A surface made of glutamine, serine and alanine side chains poses an awkward chemical problem: a binder must cover small apolar patches without stranding the polar groups that lie between them. The site considered here, on a DUF1566 domain-containing protein from Rhizobacter sp., presents such a surface across helix and strand, with aromatic and charged residues nearby.

The target sequence is: MDDWSKSFLSLRTVRGHFDGGPWTASVDRWGGERHQAMQCLAQHASSEAATAAQIAKWMGPPEQRLRCPSVECTAFSATAGNTSEVWVYHWRGAHDRLGFVMTAGRVRAASWAYVGE

The starting binder, a 124-residue nanobody, is: QVQLQESGGGLVQAGGSLRLSCAASGRTFSIKGMGWFRQAPGKEREFVAAVYLFNGSTYYADSVKGRFTISRDNAKNTVFLQMNSLKPEDTAVYYCAGSDQFVILRDEEDYDYWGKGTQVTVSS

Predicted complex (target, then binder):
């Protein structure tokens, strides 16, 4: 777990192809180091019903915090709860985003939104 | 976009064993976890077992712990349920299910794909 957090936080600073840099296997490859780290963190957080503080510790601040319900929340399979929130982390620019669905301050689920639209 | 097909059901005497298989086809690399549910006549469908594909962690309903084993073969996108020491109360239609979400895999609502089910009948 600490290894996945360290990997993600380090690779989060690297500009890959979708952020105007050169194609970089560790950042851009499907199943590469960044993709794997984000998936491992998502699975662990969901399995443990992690708190917002734990997610912030492992992954740093999210690129977005979405208030639900909203059209944007439906991209992450967030259900129609008035108190739900989604923390959004980018993998490859705004094209591939990981959302943590938070209910009552804890991760309920996490899912990918592929195809950045 | 994902289809699940169960096989291996049948009739078995109490104390016997069966192995169920669930083959996934279509857009299968989106699947994050797979599980088994069962529904006996006149009862609600209930959770049996699940496996998280990323780390291989497994979870079981209390009623089947020690008797049932869930496993997978990622090369074929196939999940298995080995059912040992079967009892008449294990009689049910067994459903395979898959989820695209990283979620606690115990509730029906957290699964996105469902098979059509396979009948398991345990005679006394």
């Amino acid at each position: 777990m600490d290894d996945w957090s360290k990997s993600f936080l380090s690779l989060r600073t690297v500009r890959g192809h979708f952020d105007g840099g050169p194609w970089t296997a560790s950042v851009d490859r499907w199943g590469g180091e960044r993709h794997q780290a984000m998936q491992c963190l998502a699975q662990h957080a969901s399995s443990e019903a992690a708190t917002a503080a734990q997610i912030a510790k492992w992954m740093g601040p999210p690129e977005q915090r979405l208030r639900c319900p909203s059209v944007e929340c439906t991209a992450f399979s967030a259900t129609a709860g008035n108190t739900s929130e989604v923390w959004v982390y980018h993998w490859r620019g705004a094209h591939d985003r990981l959302g943590f669905v938070m209910t009552a301050g804890r991760v309920r689920a996490a899912s990918w939104a592929y195809v950045g639209e | 976009q994902v289809q699940l097909q169960e096989s291996g059901g049948g009739l078995v005497q109490a104390g016997g064993s069966l192995r169920l298989s669930c083959a996934a086809s279509g857009r299968t690399f989106s699947i994050k976890g797979m599980g088994w549910f069962r529904q006996a006549p006149g009862k609600e469908r209930e959770f049996v077992a699940a496996v998280y594909l990323f780390n291989g962690s497994t979870y079981y309903a209390d009623s089947v712990k020690g008797r049932f084993t869930i496993s997978r073969d990622n090369a074929k996108n196939t999940v298995f349920l080995q059912m040992n020491s079967l009892k008449p109360e294990d009689t049910a239609v067994y459903y395979c299910a898959g989820s695209d979400q990283f979620v606690i895999l115990r509730d029906e609502e957290d699964y996105d794909y469902w098979g059509k089910g396979t009948q398991v009948t345990v005679s006394s």

Residues are numbered sequentially along each chain, not by an antibody scheme. Structures and outcomes alike are computed, so a modelled interface rather than an assay decides every comparison. Each step applies one mutation to the parent sequence, meaning the best binder up to that point.

The first step, Phe102Ile, alters a CDR3 residue that lies against target Gln39, Ala42, Gln43 and Ala110 and makes backbone hydrogen bonds with Ser46 and Ala110. With this mutation, the binder is predicted to bind far less readily. No reliable pose emerges, so a loss of packing from the ring is only a tentative explanation. The parent sequence is kept.

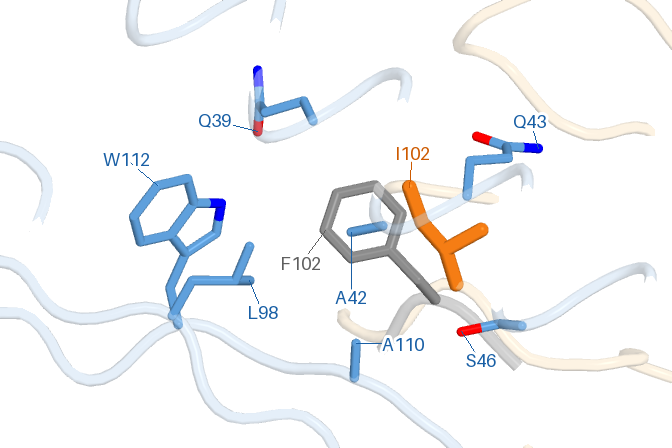
Phe102Ile laid onto the parent's pose, with the old side chain gray, the new one orange and target residues, including Gln39, Ala42, Gln43 and Ala110, blue. Only one of the repeated predictions is pictured each time, with dashes for its possible hydrogen bonds; the discussion ignores those that don't recur across predictions.

Lys32Gln changes a CDR1 residue that only grazes target Gln39, Gln43 and Trp112. Introducing it increases the predicted affinity, and the variant becomes the parent sequence. Gln32 itself merely brushes Gln39 and Trp112, but binder Arg27 gains a salt bridge with target Glu117, and binder Phe54 now meets target Gln43. The benefit may be indirect, with removal of a charge letting nearby loops settle differently.

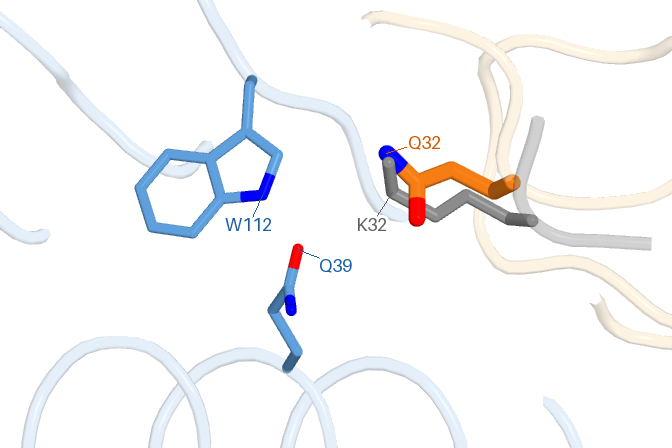
Lys32Gln beside target Gln39 and Trp112.

Val103Phe enlarges a CDR3 side chain that rests on target Ala109. When it is applied, the modelled interaction weakens greatly. The binder can no longer be placed with confidence, plausibly because a phenyl ring is too large for the space beside the target strand.

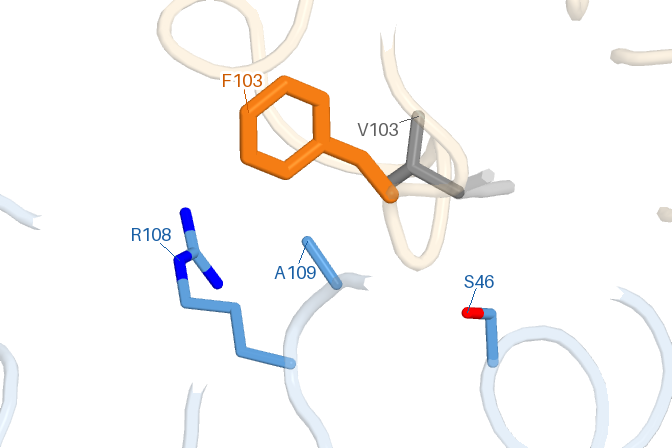
Val103Phe with target Ser46, Arg108 and Ala109.

Val103Ser puts a small polar group at the same contact with target Ala109. This change decreases the computed affinity. Ser103 still touches Ala109 and adds a backbone hydrogen bond to target Gln43, while binder Gln101 also settles on Ala109. These gains apparently do not repay the loss of valine's apolar surface, and Val103 stays.

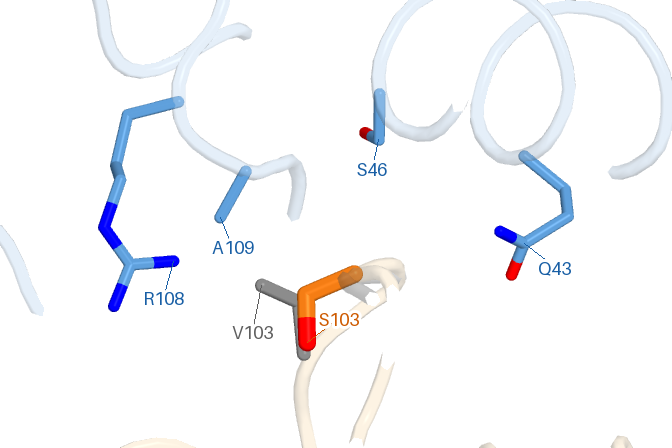
Val103Ser with target Gln43, Ser46 and Ala109.

Phe102Pro replaces the ring that, in the current parent sequence, reaches target Trp112 as well as its earlier partners. The proline form is predicted to grip the target far less tightly, and it has no dependable pose. Proline lacks an amide hydrogen and restricts the main chain, which could disrupt the backbone hydrogen bonds with target Ser46 and Ala110.

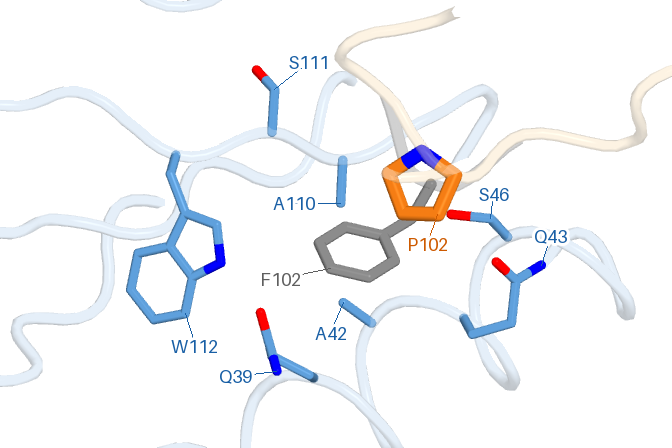
Phe102Pro laid onto the parent's pose, near target Ser46, Ala110 and Trp112.

Arg27Phe removes the CDR1 charge that pairs with target Glu117. The binder is now expected to bind much less readily. Its position is uncertain, but phenylalanine cannot form a salt bridge, and a hydrophobic ring probably makes a poor neighbour for the carboxylate. Arg27 is retained.

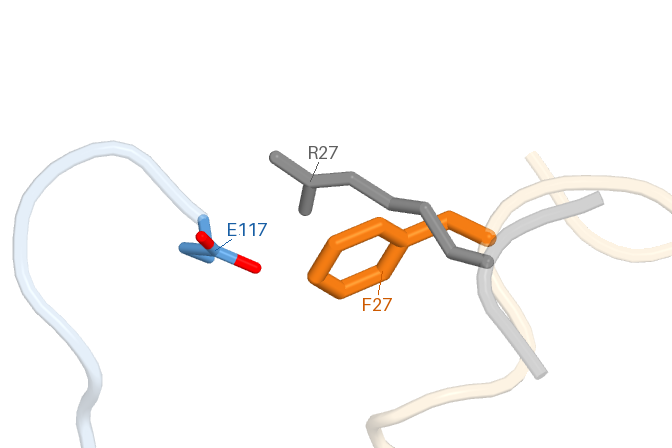
Arg27Phe beside target Glu117.

Ile104Leu moves the branch point of a CDR3 side chain lying against target Ser47. Introducing it leaves the predicted affinity essentially unchanged, and it is not carried forward. Leu104 keeps the Ser47 contact, although the salt bridge between binder Asp110 and target Arg108 disappears. Either isomer seems to serve, and that ion pair may contribute little.

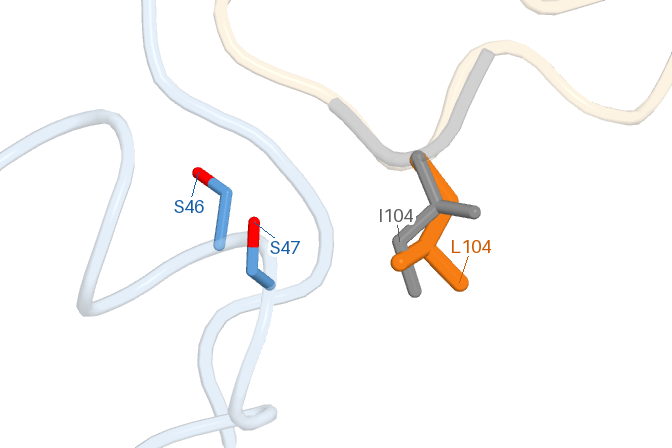
Ile104Leu with target Ser46 and Ser47.

Gln101Pro constrains a CDR3 residue that skims target Arg108, Ala109 and Ala110. When it is applied, binding is expected to persist at about the same strength, so the parent sequence stands. Pro101 sits against target Ala109 and Ser111. Among other shifts, binder Asn55 gains a hydrogen bond to target Gln43, while binder Phe29 and Phe102 lose their packing with target Trp30 and Trp112, respectively. The gains and losses appear to cancel.

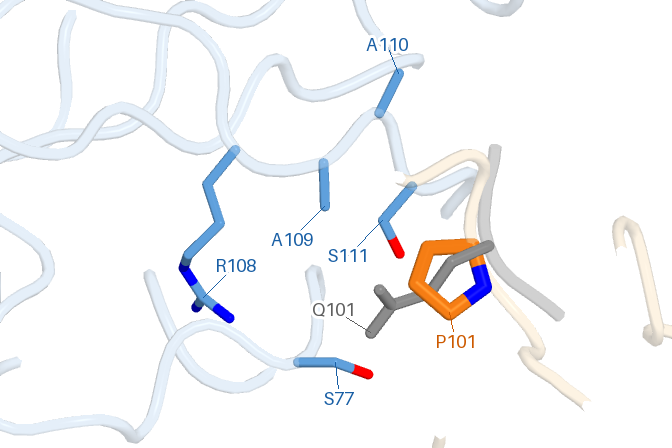
Gln101Pro with target Arg108, Ala109, Ala110 and Ser111.

Tyr52Ser shortens a CDR2 residue whose side chain leans on target Gln43. The change sharply decreases the modelled affinity. No trustworthy pose results, but serine retains a hydroxyl, which suggests that the bulk or reach of the ring is what matters.

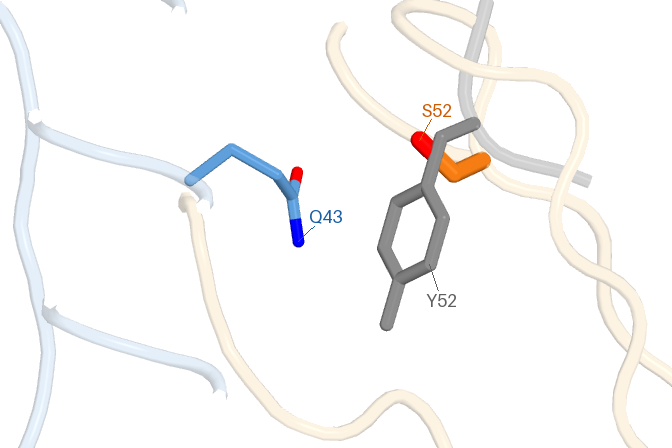
Tyr52Ser beside target Gln43.

Phe102Arg brings a charge to the position lodged between the target helix and the strand residues Ala110 and Trp112. The arginine form is computed to hold the target far less tightly. Its contacts cannot be assigned, although burying a guanidinium group among alanines and neutral amides is likely to be costly.

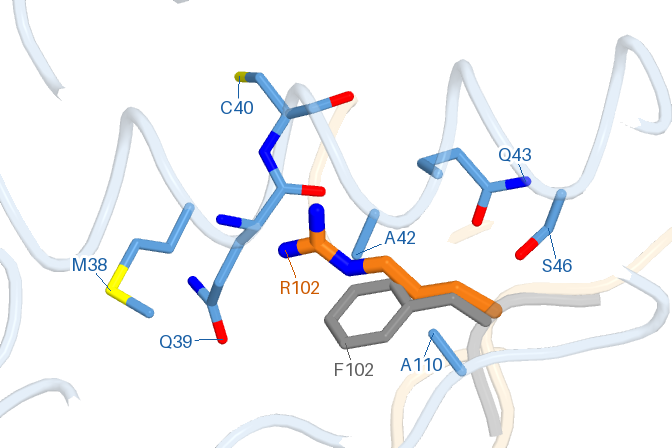
Phe102Arg laid onto the parent's pose, near target Gln39, Ala42, Gln43 and Ala110.

Phe29Glu replaces the CDR1 ring that rests against target Trp30. With glutamate here, the binder is predicted to bind far less readily. The complex is left poorly defined, perhaps because a carboxylate prefers water and offers the indole little apolar surface.

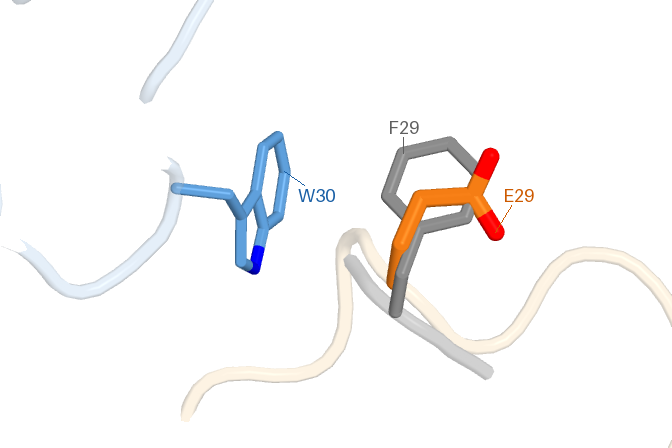
Phe29Glu beside target Trp30.

Gln101His places an imidazole where glutamine lightly touches target Arg108, Ala109 and Ala110. Introducing it decreases the expected affinity. There is no secure pose to inspect, and the sparse contacts of the original residue do not explain the loss.

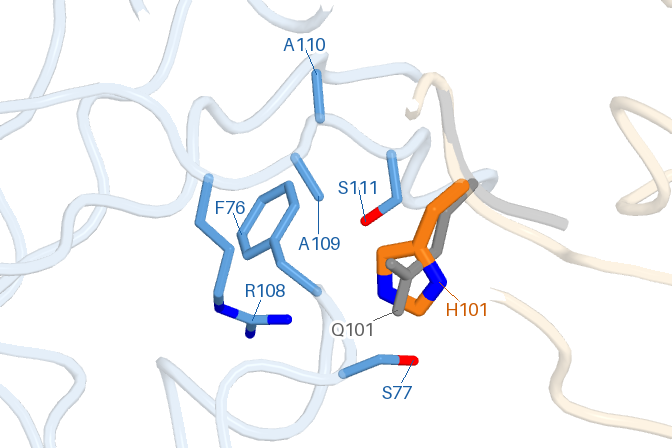
Gln101His with target Phe76, Ser77, Arg108 and Ala109.

Phe54Tyr adds a hydroxyl to the CDR2 ring covering target Gln39, Cys40 and Gln43. When it is applied, the modelled interaction remains about as strong, and phenylalanine is kept. Tyr54 holds on to Cys40 and Gln43 but no longer lies against Gln39. The shared aromatic ring probably does most of the work.

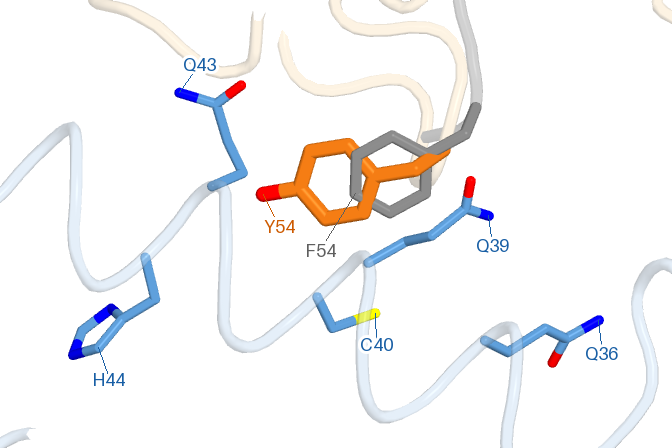
Phe54Tyr with target Gln39, Cys40, Gln43 and His44.

Phe29Pro substitutes a small aliphatic ring for the aromatic partner of target Trp30. This change decreases the predicted affinity and is not adopted. Pro29 still meets Trp30, and the penalty is milder than with glutamate. An apolar residue may preserve part of the interaction, although proline offers less surface and could also strain the loop.

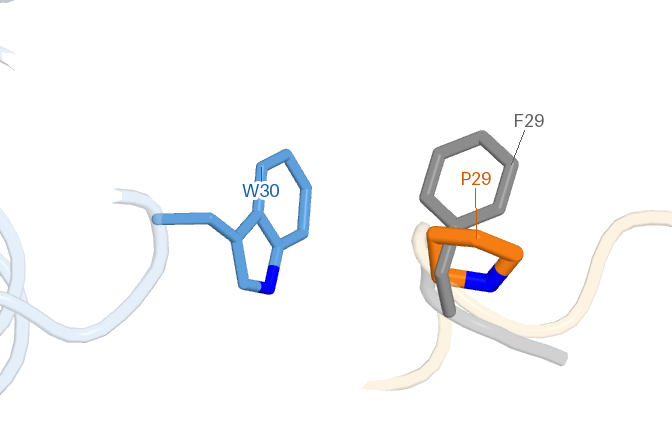
Phe29Pro beside target Trp30.

Phe102Leu puts an aliphatic side chain in place of the ring that contacts target Gln39, Ala42, Gln43, Ala110 and Trp112. The leucine form is expected to grip the target far less tightly. No convincing pose is obtained, and the result suggests that hydrophobicity alone does not satisfy this position.

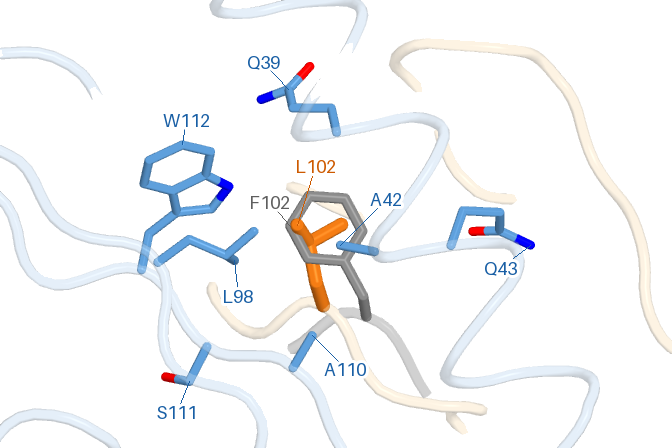
Phe102Leu with target Gln39, Ala42, Leu98, Ala110 and Trp112.

Tyr52Gly removes altogether the CDR2 side chain that leans on target Gln43. The binder is then computed to bind much less readily, and its placement is unresolved. As with serine, loss of the ring is the likely cause, possibly compounded here by a more flexible backbone.

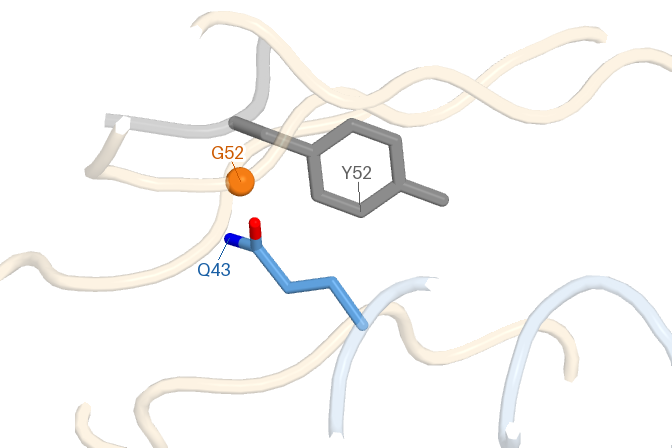
Tyr52Gly beside target Gln43.

Gln101Asn shortens by one methylene the side chain that brushes target Arg108, Ala109 and Ala110. Introducing it greatly decreases the predicted affinity and leaves no reliable pose. Contacts again fail to account for the effect. Since proline is tolerated here while histidine and asparagine are not, the position may act through the conformation of CDR3.

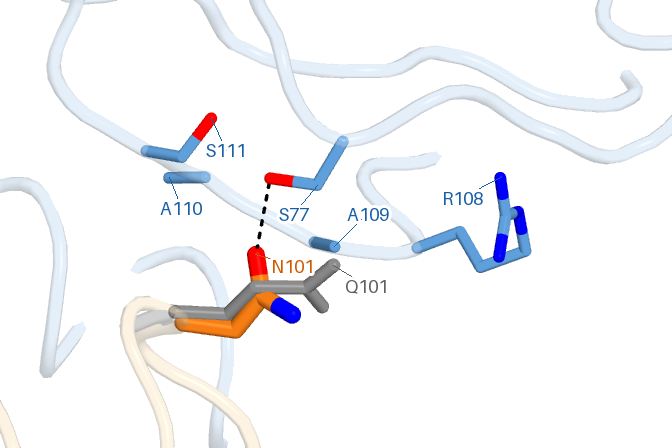
Gln101Asn with target Ser77, Arg108, Ala109 and Ala110.

Phe102Ile is next applied to the parent sequence carrying Gln32, in which the ring contacts target Gln39, Ala42, Gln43, Ala110 and Trp112. In this background, binding is predicted to strengthen greatly, and the mutation is carried forward. Ile102 keeps both backbone hydrogen bonds and all of that packing except with Trp112. In CDR2, Phe54 gains a backbone hydrogen bond to target Gln36, and Asn55 and Ser57 each form a hydrogen bond to target Gln43. The salt bridge from binder Arg27 to target Glu117 is lost, so it appears dispensable in this arrangement.

A compact, β-branched side chain may let CDR2 seat better on the helix in a way that leucine does not. Shape cannot be the whole explanation, however, because the same mutation fares very badly in the starting binder. The two backgrounds differ only at binder position 32, so the predicted benefit depends on Lys32Gln, for reasons the contacts leave open.

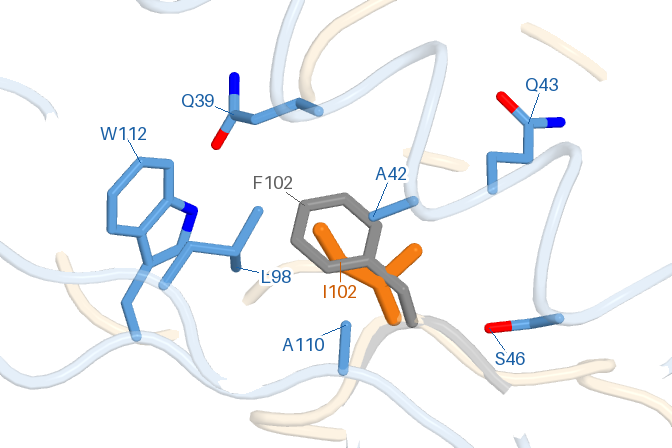
Phe102Ile with target Gln39, Ala42, Gln43, Ser46, Ala110 and Trp112.

The best design overall is Lys32Gln/Phe102Ile. It is predicted to bind far better than the starting nanobody, with moderate confidence in the modelled interface.

Its sequence is: QVQLQESGGGLVQAGGSLRLSCAASGRTFSIQGMGWFRQAPGKEREFVAAVYLFNGSTYYADSVKGRFTISRDNAKNTVFLQMNSLKPEDTAVYYCAGSDQIVILRDEEDYDYWGKGTQVTVSS

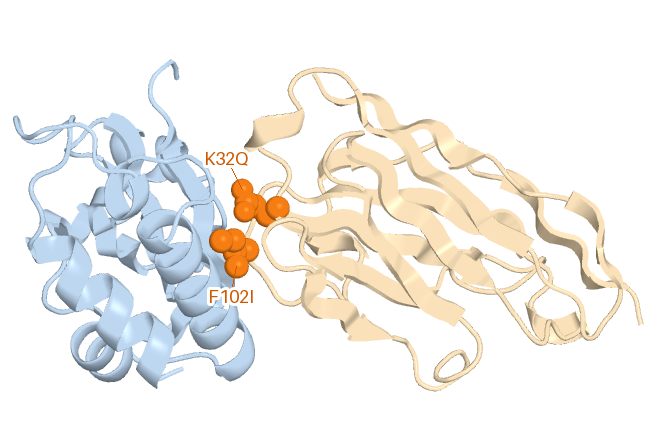
The whole final complex, with the target pale blue, the binder pale orange and the Lys32Gln/Phe102Ile side chains as orange spheres.

For this target, the predictions favor a binder whose residue 102 bridges the helix, at Gln39, Ala42 and Gln43, and the strand, at Ala110, while making backbone hydrogen bonds with Ser46 and Ala110. Isoleucine serves best when binder position 32 is glutamine, whereas phenylalanine is preferred to it when that position is lysine. Leucine, proline and arginine are all strongly disfavored at 102. Further along CDR3, valine at 103 suits target Ala109 better than a bulky or a polar residue, and either isoleucine or leucine at 104 covers target Ser47. Binder position 101 accepts glutamine or proline, but not histidine or asparagine.

Around this centre, the predictions favor aromatic binder residues: Phe29 against target Trp30, Tyr52 against Gln43, and phenylalanine or tyrosine at 54 over Cys40 and Gln43. Small residues at 52, glutamate or proline at 29, and phenylalanine in place of Arg27 are best avoided. In the best modelled complex, binder Asn55 and Ser57 also supply hydrogen bonds to target Gln43, so that the amide covered by this packing still has polar partners.